Fitting a nanobody to an archaeal DUF5678 protein

The surface this nanobody covers takes in a helical face near the target's N terminus, an exposed strand and a hydrophobic C-terminal tail. The target is a DUF5678 domain-containing protein from unclassified Candidatus Altiarchaeales. All complexes here are computer models, so every outcome is predicted rather than measured.

Target sequence: MTEEFLYFKRHLSELEKRYGGEVIAISDKKVIAHGKDMNKVYEDARTIVGNKHIFVTEIPKEKELLIL

Starting nanobody: QVQLVESGGGSVQAGGSLRLSCVASGDTDLILYAGWFRQAPGKEREGVAALDVGDGKTYYADSVKGRFTVSLDNAKNTVYLQMNSLKPEDTALYYCAARAIPGGEDKVNKSYIYWGQGTQVTVSA

Structure prediction before any mutation:
């Protein structure tokens, strides 16, 4: 379990409120990029942090938790 | 992978109570949400209750609010559904479900839903 995934898991409720329905990239215990296009978010994040580890994931909207 | 096994289903009279259990095994550290769905004959599967594993926040369908309680025992990797004031309309096959991220560390990650086999709840008038 990486530090980025742990950060994501610990802050999931906050991230859902702020970024629901988007893709986010996490590095250095913060969101460094976000948007609707997963490939663009990855490339933006890579440009910012270079070779550092990044964790990129979709964020579901809160209501989708019960709909699944 | 995550494996889910439900138990605790059965038959009960209206007004009664049942407690369902769901034991999770495998990559349980990757679970973000755990919860319960149900499907009655001739109906679509619907969400009943869910729990955010990280902060403990719970979510309920309007039809069960105030009657059902979802909870988690992290030490046992077990999610419970306490069902009180049961009605015939609650009769359904109840599924445990978990949303998790396989791998959790790849370049791009999607979450997936893992399902148990189901446990039958039958509520007679």
């Amino acid at each position: 379990m990486t530090e980025e995934f742990l950060y994501f898991k610990r802050h999931l409720s906050e991230l859902e409120k702020r970024y629901g329905g988007e893709v986010i990239a996490i590095s250095d215990k913060k969101v460094i990029a976000h948007g609707k296009d997963m490939n663009k978010v990855y490339e933006d994040a890579r440009t910012i942090v270079g070779n550092k580890h990044i964790f990129v994931t979709e964020i579901p909207k809160e209501k989708e938790l019960l709909i699944l | 992978q995550v494996q889910l096994v439900e138990s605790g289903g059965g038959s009960v009279q209206a007004g009664g109570s049942l407690r369902l259990s769901c034991v999770a095994s495998g990559d349980t550290d990757l679970i973000l949400y755990a919860g319960w769905f149900r499907q009655a004959p001739g109906k679509e599967r619907e969400g009943v209750a869910a729990l955010d594993v990280g902060d403990g926040k719970t979510y309920y369908a309007d039809s069960v609010k105030g009657r059902f309680t979802v909870s988690l025992d992290n030490a046992k990797n077990t999610v419970y559904l306490q069902m009180n004031s049961l009605k015939p309309e609650d009769t359904a096959l109840y599924y445990c479900a978990a949303r998790a991220i396989p791998g959790g560390e790849d370049k791009v990650n999607k979450s997936y839903i893992y399902w148990g086999q189901g446990t039958q709840v039958t509520v007679s008038a």

Numbering runs sequentially along each chain, without an antibody scheme, and residues are the binder's unless marked as the target's. Initially, CDR1 and Ile101 of CDR3 meet the helical face, Asn109 pairs with the strand, and Phe37, Tyr59, Arg99 and Ile113 meet the tail. Each mutant is built on, and compared with, the best design so far, called the incumbent.

Problem: Would p.Ile31Gln strengthen the binder's predicted grip?

Solution: No, it weakens it. Ile31 in CDR1 has no consistent target contact, and the mutant cannot be placed reliably, so contacts do not explain the loss.

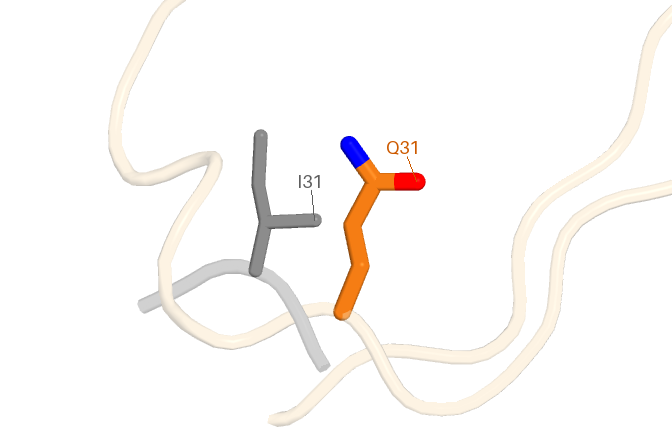
The p.Ile31Gln site has the old side chain gray and the new one orange, with target residues, blue in other close-ups, too distant to draw. In every panel, a dashed line is a polar contact in that particular model; a bond that most other predictions lack is treated as absent in the text.

Problem: Hypothetically, would p.Asp29Glu + p.Val108Trp make binding worse or better?

Solution: Neither, by prediction. In a shifted pose, Glu29 in CDR1 rests against target Met1 and hydrogen-bonds through its backbone to target Lys9. In CDR3, Val108 only grazes target Val56, whereas tryptophan reaches target Met38. The added contacts bring no clear benefit, and neither substitution is kept.

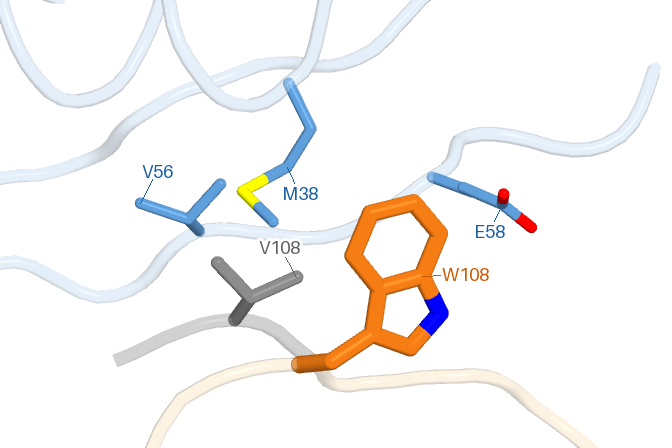
Substitution p.Val108Trp appears with target Met38, Val56 and Glu58.

Problem: What does p.Gly103Leu do to predicted binding?

Solution: It greatly enhances it, and this mutant becomes the incumbent. Gly103 in CDR3 makes no lasting contact, while leucine lies against target Phe55 on the strand. The pose adjusts, bringing Val53, Ile101 and Val108 onto target Lys9, Phe8 and Val56, respectively. Covering an aromatic ring with a nonpolar side chain probably drives the gain.

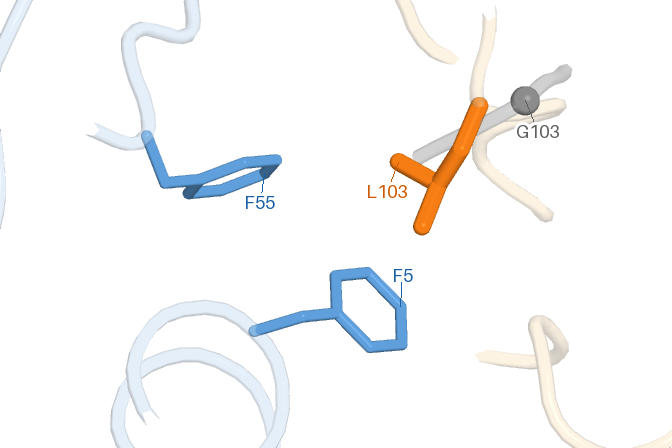
Substitution p.Gly103Leu appears with target Phe5 and Phe55.

Problem: Is it true that p.Ile101Arg would leave binding unaffected?

Solution: No, predicted binding drops. Ile101 nestles among target Phe5, Phe8 and Phe55, but arginine finds no stable partner and the binder docks differently. A charged group probably suits this aromatic cluster poorly.

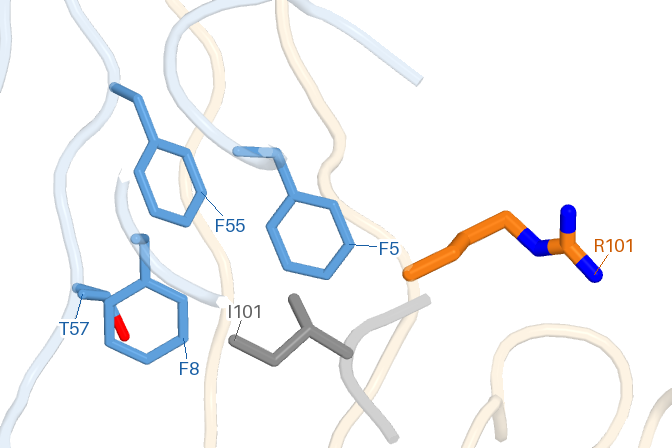
Substitution p.Ile101Arg appears with target Phe5, Phe8, Phe55 and Thr57.

Problem: Is the effect of p.Asn109Ser on computed affinity enhancing, neutral or detrimental?

Solution: Detrimental. Serine preserves this CDR3 position's contact with target Phe55 and its backbone bonds to target Val56 and Thr57. It lacks the hydrogen bond from asparagine's side chain to the backbone of target Val56, plausibly because it is too short.

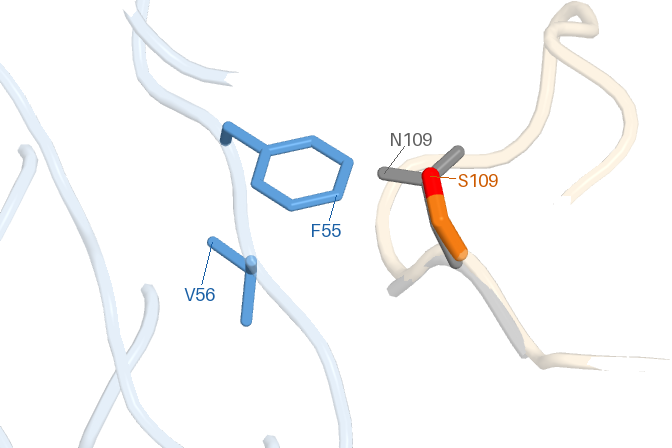
Substitution p.Asn109Ser appears with target Phe55 and Val56.

Problem: Would p.Gly54Asp + p.Val108Met tighten the modelled grip?

Solution: No, the grip weakens. Gly54 in CDR2 merely brushes target Lys9, and aspartate forms a salt bridge with it. However, Val53 leaves that lysine, and Met108 gives up valine's hold on target Met38, Val56 and Thr57. Lost packing may outweigh the charge pair, though the two effects cannot be separated.

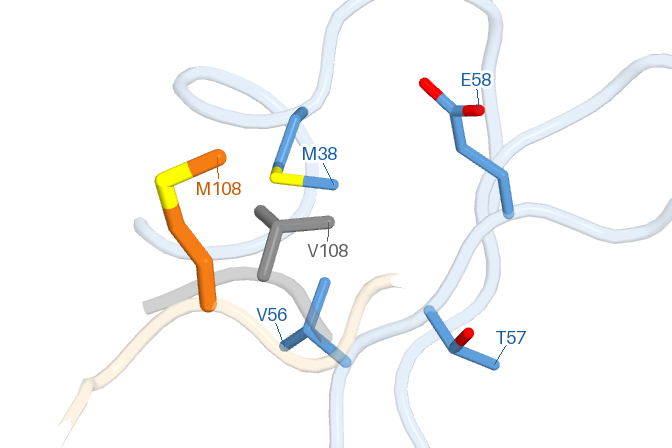
Substitution p.Val108Met appears with target Met38, Val56, Thr57 and Glu58.

Problem: Would p.Thr28Gln + p.Lys110Asn be expected to make a worse binder or a better one?

Solution: Far worse. Thr28 in CDR1 and Lys110 in CDR3 only skim target Lys9 and Glu58, respectively, yet the mutant has no dependable docking position. Such light contacts do not explain so large a loss.

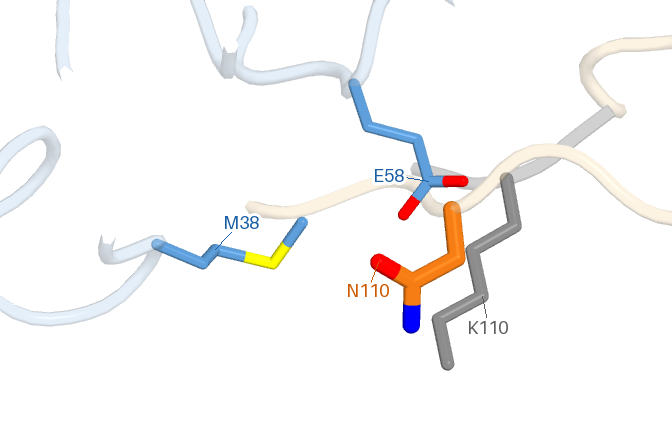
Substitution p.Lys110Asn appears with target Met38 and Glu58.

Problem: How does p.Asp29Thr + p.Ala50Glu affect modelled binding?

Solution: It severely impairs it. Thr29 loses aspartate's contacts with target Met1 and Lys9, while Glu50 in CDR2 reaches target Leu65, which alanine does not. The pose shifts, and Ile31, Leu32 and Tyr33 lose contacts on the helical face. Either loosening CDR1 or putting charge beside the nonpolar tail could be responsible.

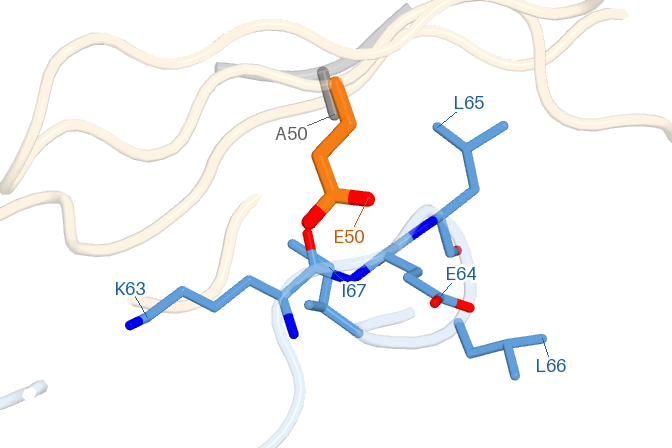
Substitution p.Ala50Glu appears with target Lys63 through Ile67, the old binder laid onto the new pose.

Problem: Is binding expected to be unaffected by p.Asp52Tyr?

Solution: No, predicted binding rises, giving a new incumbent. Asp52 in CDR2 hardly reaches target Leu12 and Ser13. Tyrosine covers both, meets target Leu65, and takes over from Tyr33 in touching and hydrogen-bonding to target Glu16. Gly47 also gains a backbone bond with target Leu66. A neutral ring with a hydroxyl seems to suit this partly greasy, partly acidic patch.

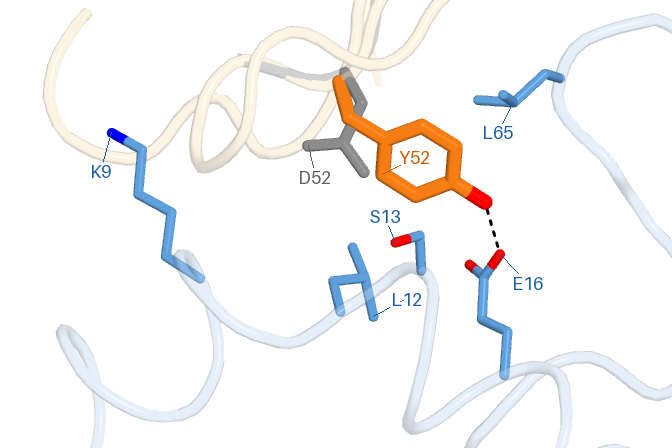
Substitution p.Asp52Tyr appears with target Leu12, Ser13, Glu16 and Leu65.

Problem: For predicted affinity, does p.Leu30Asn count as enhancing, neutral or detrimental?

Solution: Neutral. Leu30 in CDR1 leans on target Phe5, which asparagine only grazes, suggesting that this contact contributes little. The incumbent keeps leucine.

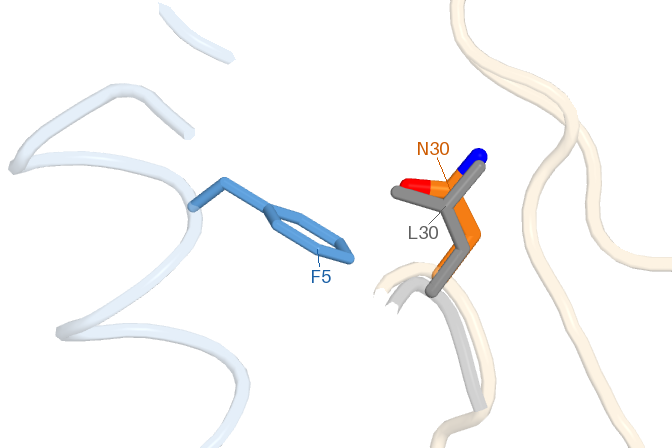
Substitution p.Leu30Asn appears with target Phe5.

Problem: Would p.Asp55Ser + p.Asp106Gly strengthen the predicted hold on the target?

Solution: Yes, and both substitutions join the incumbent. Ser55 in CDR2 trades a hydrogen bond to target Ser13 for glancing contact with target Lys9 and Arg10. Position 106 in CDR3 has no steady partner before or after. As the pose shifts, Leu30 meets target Met1, and Tyr33 bonds to the backbone of target Leu66 while Gly47 lets go. Reduced negative charge or a freer loop might help, but neither substitution can be credited alone.

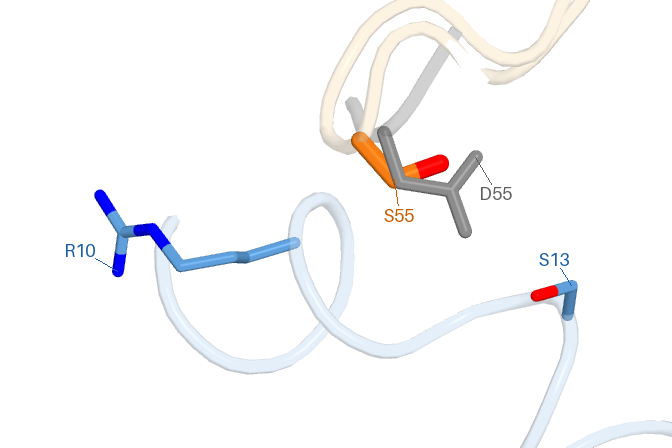
Substitution p.Asp55Ser appears with target Arg10 and Ser13.

Problem: Hypothetically, is the binder worse or better with p.Tyr52Met + p.Val108Met?

Solution: Much worse, in the prediction. Met52 still touches the helix but loses the hydrogen bond to target Glu16 and the contact with target Ile67. Met108 stays on target Met38 but leaves the strand for target Asn39 and Tyr42, and the pose shifts. Either flexible side chain may fit less well than the one it replaces.

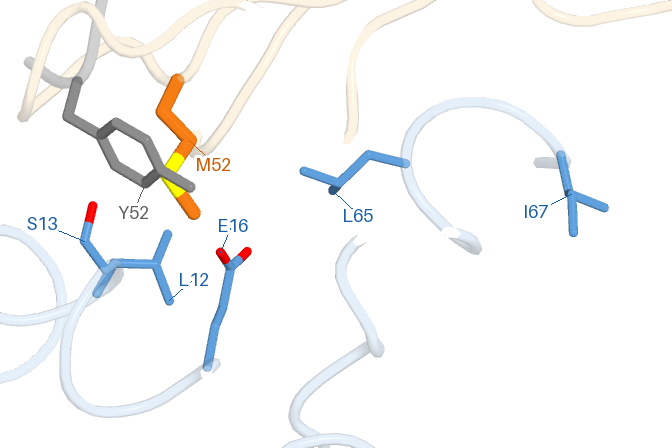
Substitution p.Tyr52Met appears with target Leu12, Ser13, Glu16 and Ile67.

Problem: What happens to computed binding with p.Tyr33Arg?

Solution: It is badly impaired. Tyr33 in CDR1 touches target Leu12, Leu66 and Ile67 and bonds to the tail's backbone. Arginine instead bonds to the backbone of target Pro60 and Lys61, in a shifted pose that costs Asp29, Leu30 and Leu32 contacts. The new bonds apparently cannot replace a ring bridging helix and tail.

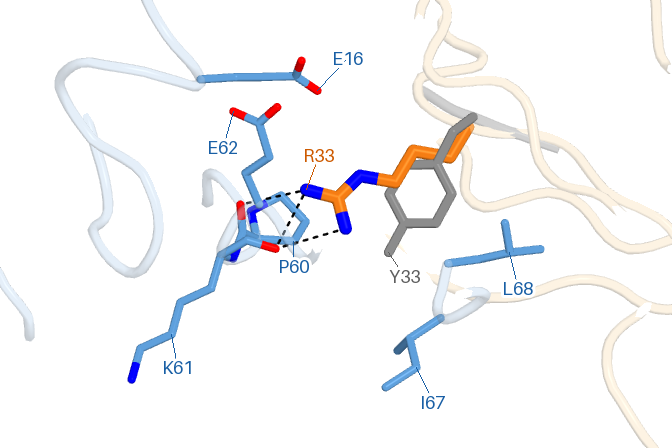
Substitution p.Tyr33Arg appears with target Pro60, Lys61, Ile67 and Leu68, the old binder laid onto the new pose.

Problem: Is it true that p.Val53Thr makes no difference to predicted binding?

Solution: No, it drops. Both side chains at this CDR2 position only brush target Lys9, so local contacts offer no explanation. The cost may be indirect, since Tyr33 loses its bond to target Leu66, Phe37 leaves that same residue, and Tyr52 leaves target Ile67.

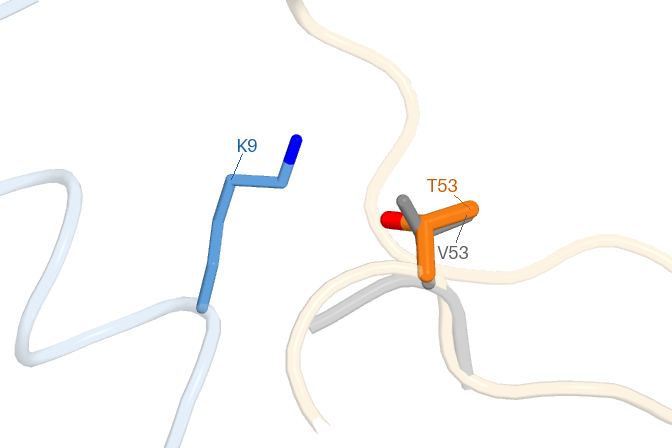
Substitution p.Val53Thr appears with target Lys9.

Problem: How should p.Tyr52Asp be classed for modelled affinity: enhancing, neutral or detrimental?

Solution: Strongly detrimental. Restoring aspartate leaves only faint contact with target Leu12 and Ser13 and gives up target Glu16 and Ile67. Tyr33 bonds to target Glu16 again but releases the tail's backbone. This isolated reversal supports the value of tyrosine at 52.

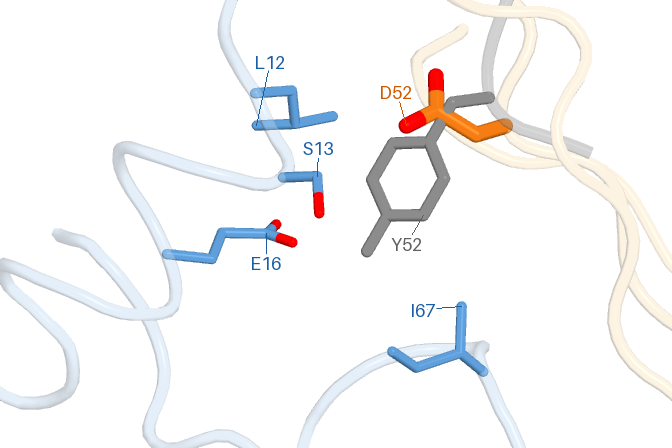
Substitution p.Tyr52Asp appears with target Leu12, Ser13, Glu16 and Ile67.

Problem: Would p.Lys110Tyr give a firmer predicted grip?

Solution: No, a far weaker one. Lys110 lies along target Glu58, whereas tyrosine settles on target Met38 and Val56 in a different pose. The ring may compete for the site Val108 occupies, and a positive charge beside the glutamate is lost.

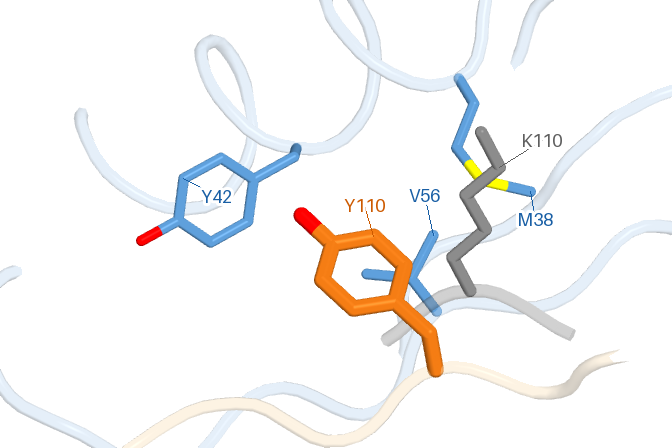
Substitution p.Lys110Tyr appears with target Met38, Tyr42 and Val56, the old binder laid onto the new pose.

Problem: Would p.Tyr52Arg + p.Lys57His leave computed binding worse or better?

Solution: Far worse. Arg52 forms a salt bridge with target Glu16 but abandons target Leu12 and Ile67, and Tyr33 leaves target Leu66. His57 in CDR2 loses lysine's light touch on target Ser13. Charge pairing seems a poor exchange for the ring's packing, although His57 may share the blame.

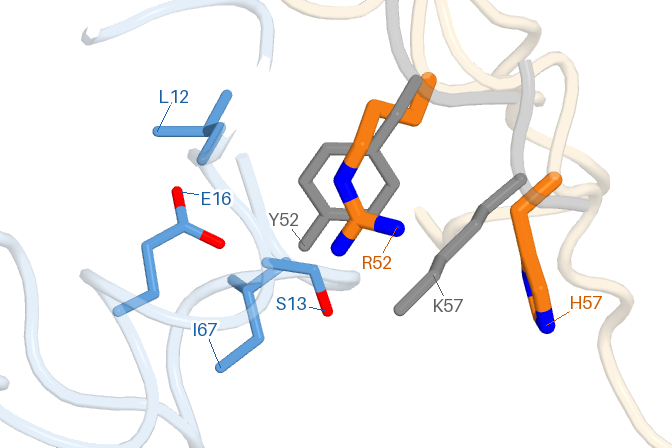
Substitutions p.Tyr52Arg + p.Lys57His appear with target Leu12, Ser13, Glu16 and Ile67.

Problem: What is p.Ala50Ile + p.Arg99Val predicted to do to binding?

Solution: It impairs it sharply. In the incumbent, Ala50 touches target Ile67, while Arg99 in CDR3 rests on target Pro60 and bonds to the backbone of target Glu64. Neither replacement keeps a steady contact. Isoleucine may be too bulky, valine too short, or both.

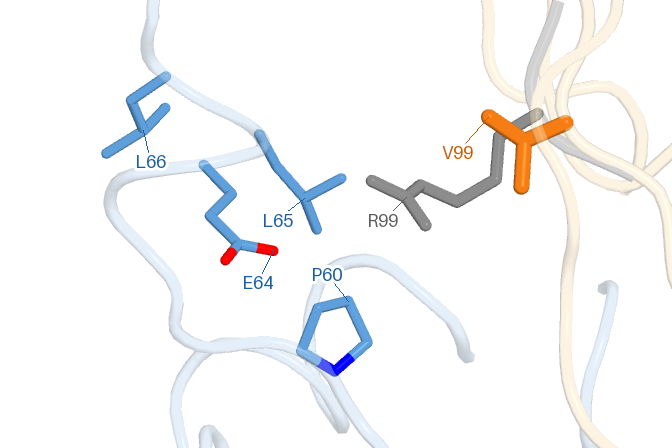
Substitution p.Arg99Val appears with target Pro60, Glu64, Leu65 and Leu66.

Problem: Is it true that binding would be indifferent to p.Val108Pro?

Solution: No, predicted binding falls steeply. Valine's contacts with target Met38, Val56 and Thr57 vanish, and the binder adopts another pose. Proline's constrained backbone may distort CDR3 just where Asn109 pairs with the strand.

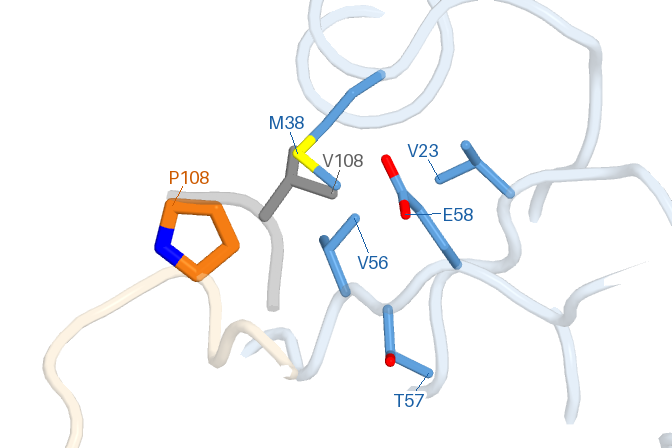
Substitution p.Val108Pro appears with target Val23, Met38, Val56, Thr57 and Glu58.

The best design overall carries p.Asp52Tyr + p.Asp55Ser + p.Gly103Leu + p.Asp106Gly. It is predicted to bind far better than the starting nanobody, and its interface is modelled with confidence.

Final sequence: QVQLVESGGGSVQAGGSLRLSCVASGDTDLILYAGWFRQAPGKEREGVAALYVGSGKTYYADSVKGRFTVSLDNAKNTVYLQMNSLKPEDTALYYCAARAIPLGEGKVNKSYIYWGQGTQVTVSA

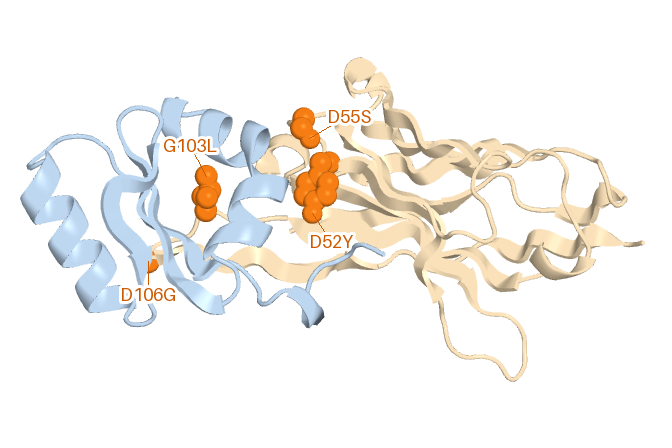
The final complex has the target pale blue, the binder pale orange and side chains that differ from the start as orange spheres.

Along the target's strand and aromatic cluster, the predictions favor nonpolar CDR3 side chains: Ile101 on target Phe5, Leu103 on target Phe55, and compact Val108 on target Met38, Val56 and Thr57. Next to these they favor Asn109, bonding to the strand through both backbone and side chain, and Lys110 beside target Glu58.

Between helix and tail, they favor tyrosines at 33 and 52, whose rings cover target Leu12 and Ile67 while their hydroxyls bond to the backbone of target Leu66 and to target Glu16, respectively. Small Ala50, long Arg99 and the pairing of Ser55 with Gly106 also appear preferable, though only combined substitutions support this. Position 30 tolerates asparagine.

The predictions argue against arginine at 33 or 101, aspartate at 52, proline at 108, serine at 109 and tyrosine at 110, and against polar replacements for Ile31 and Val53, little as those touch the target. Mutants that gain a salt bridge while losing nonpolar packing fare worse, so the favored design keeps the hydrophobic surface covered and adds hydrogen bonds around it.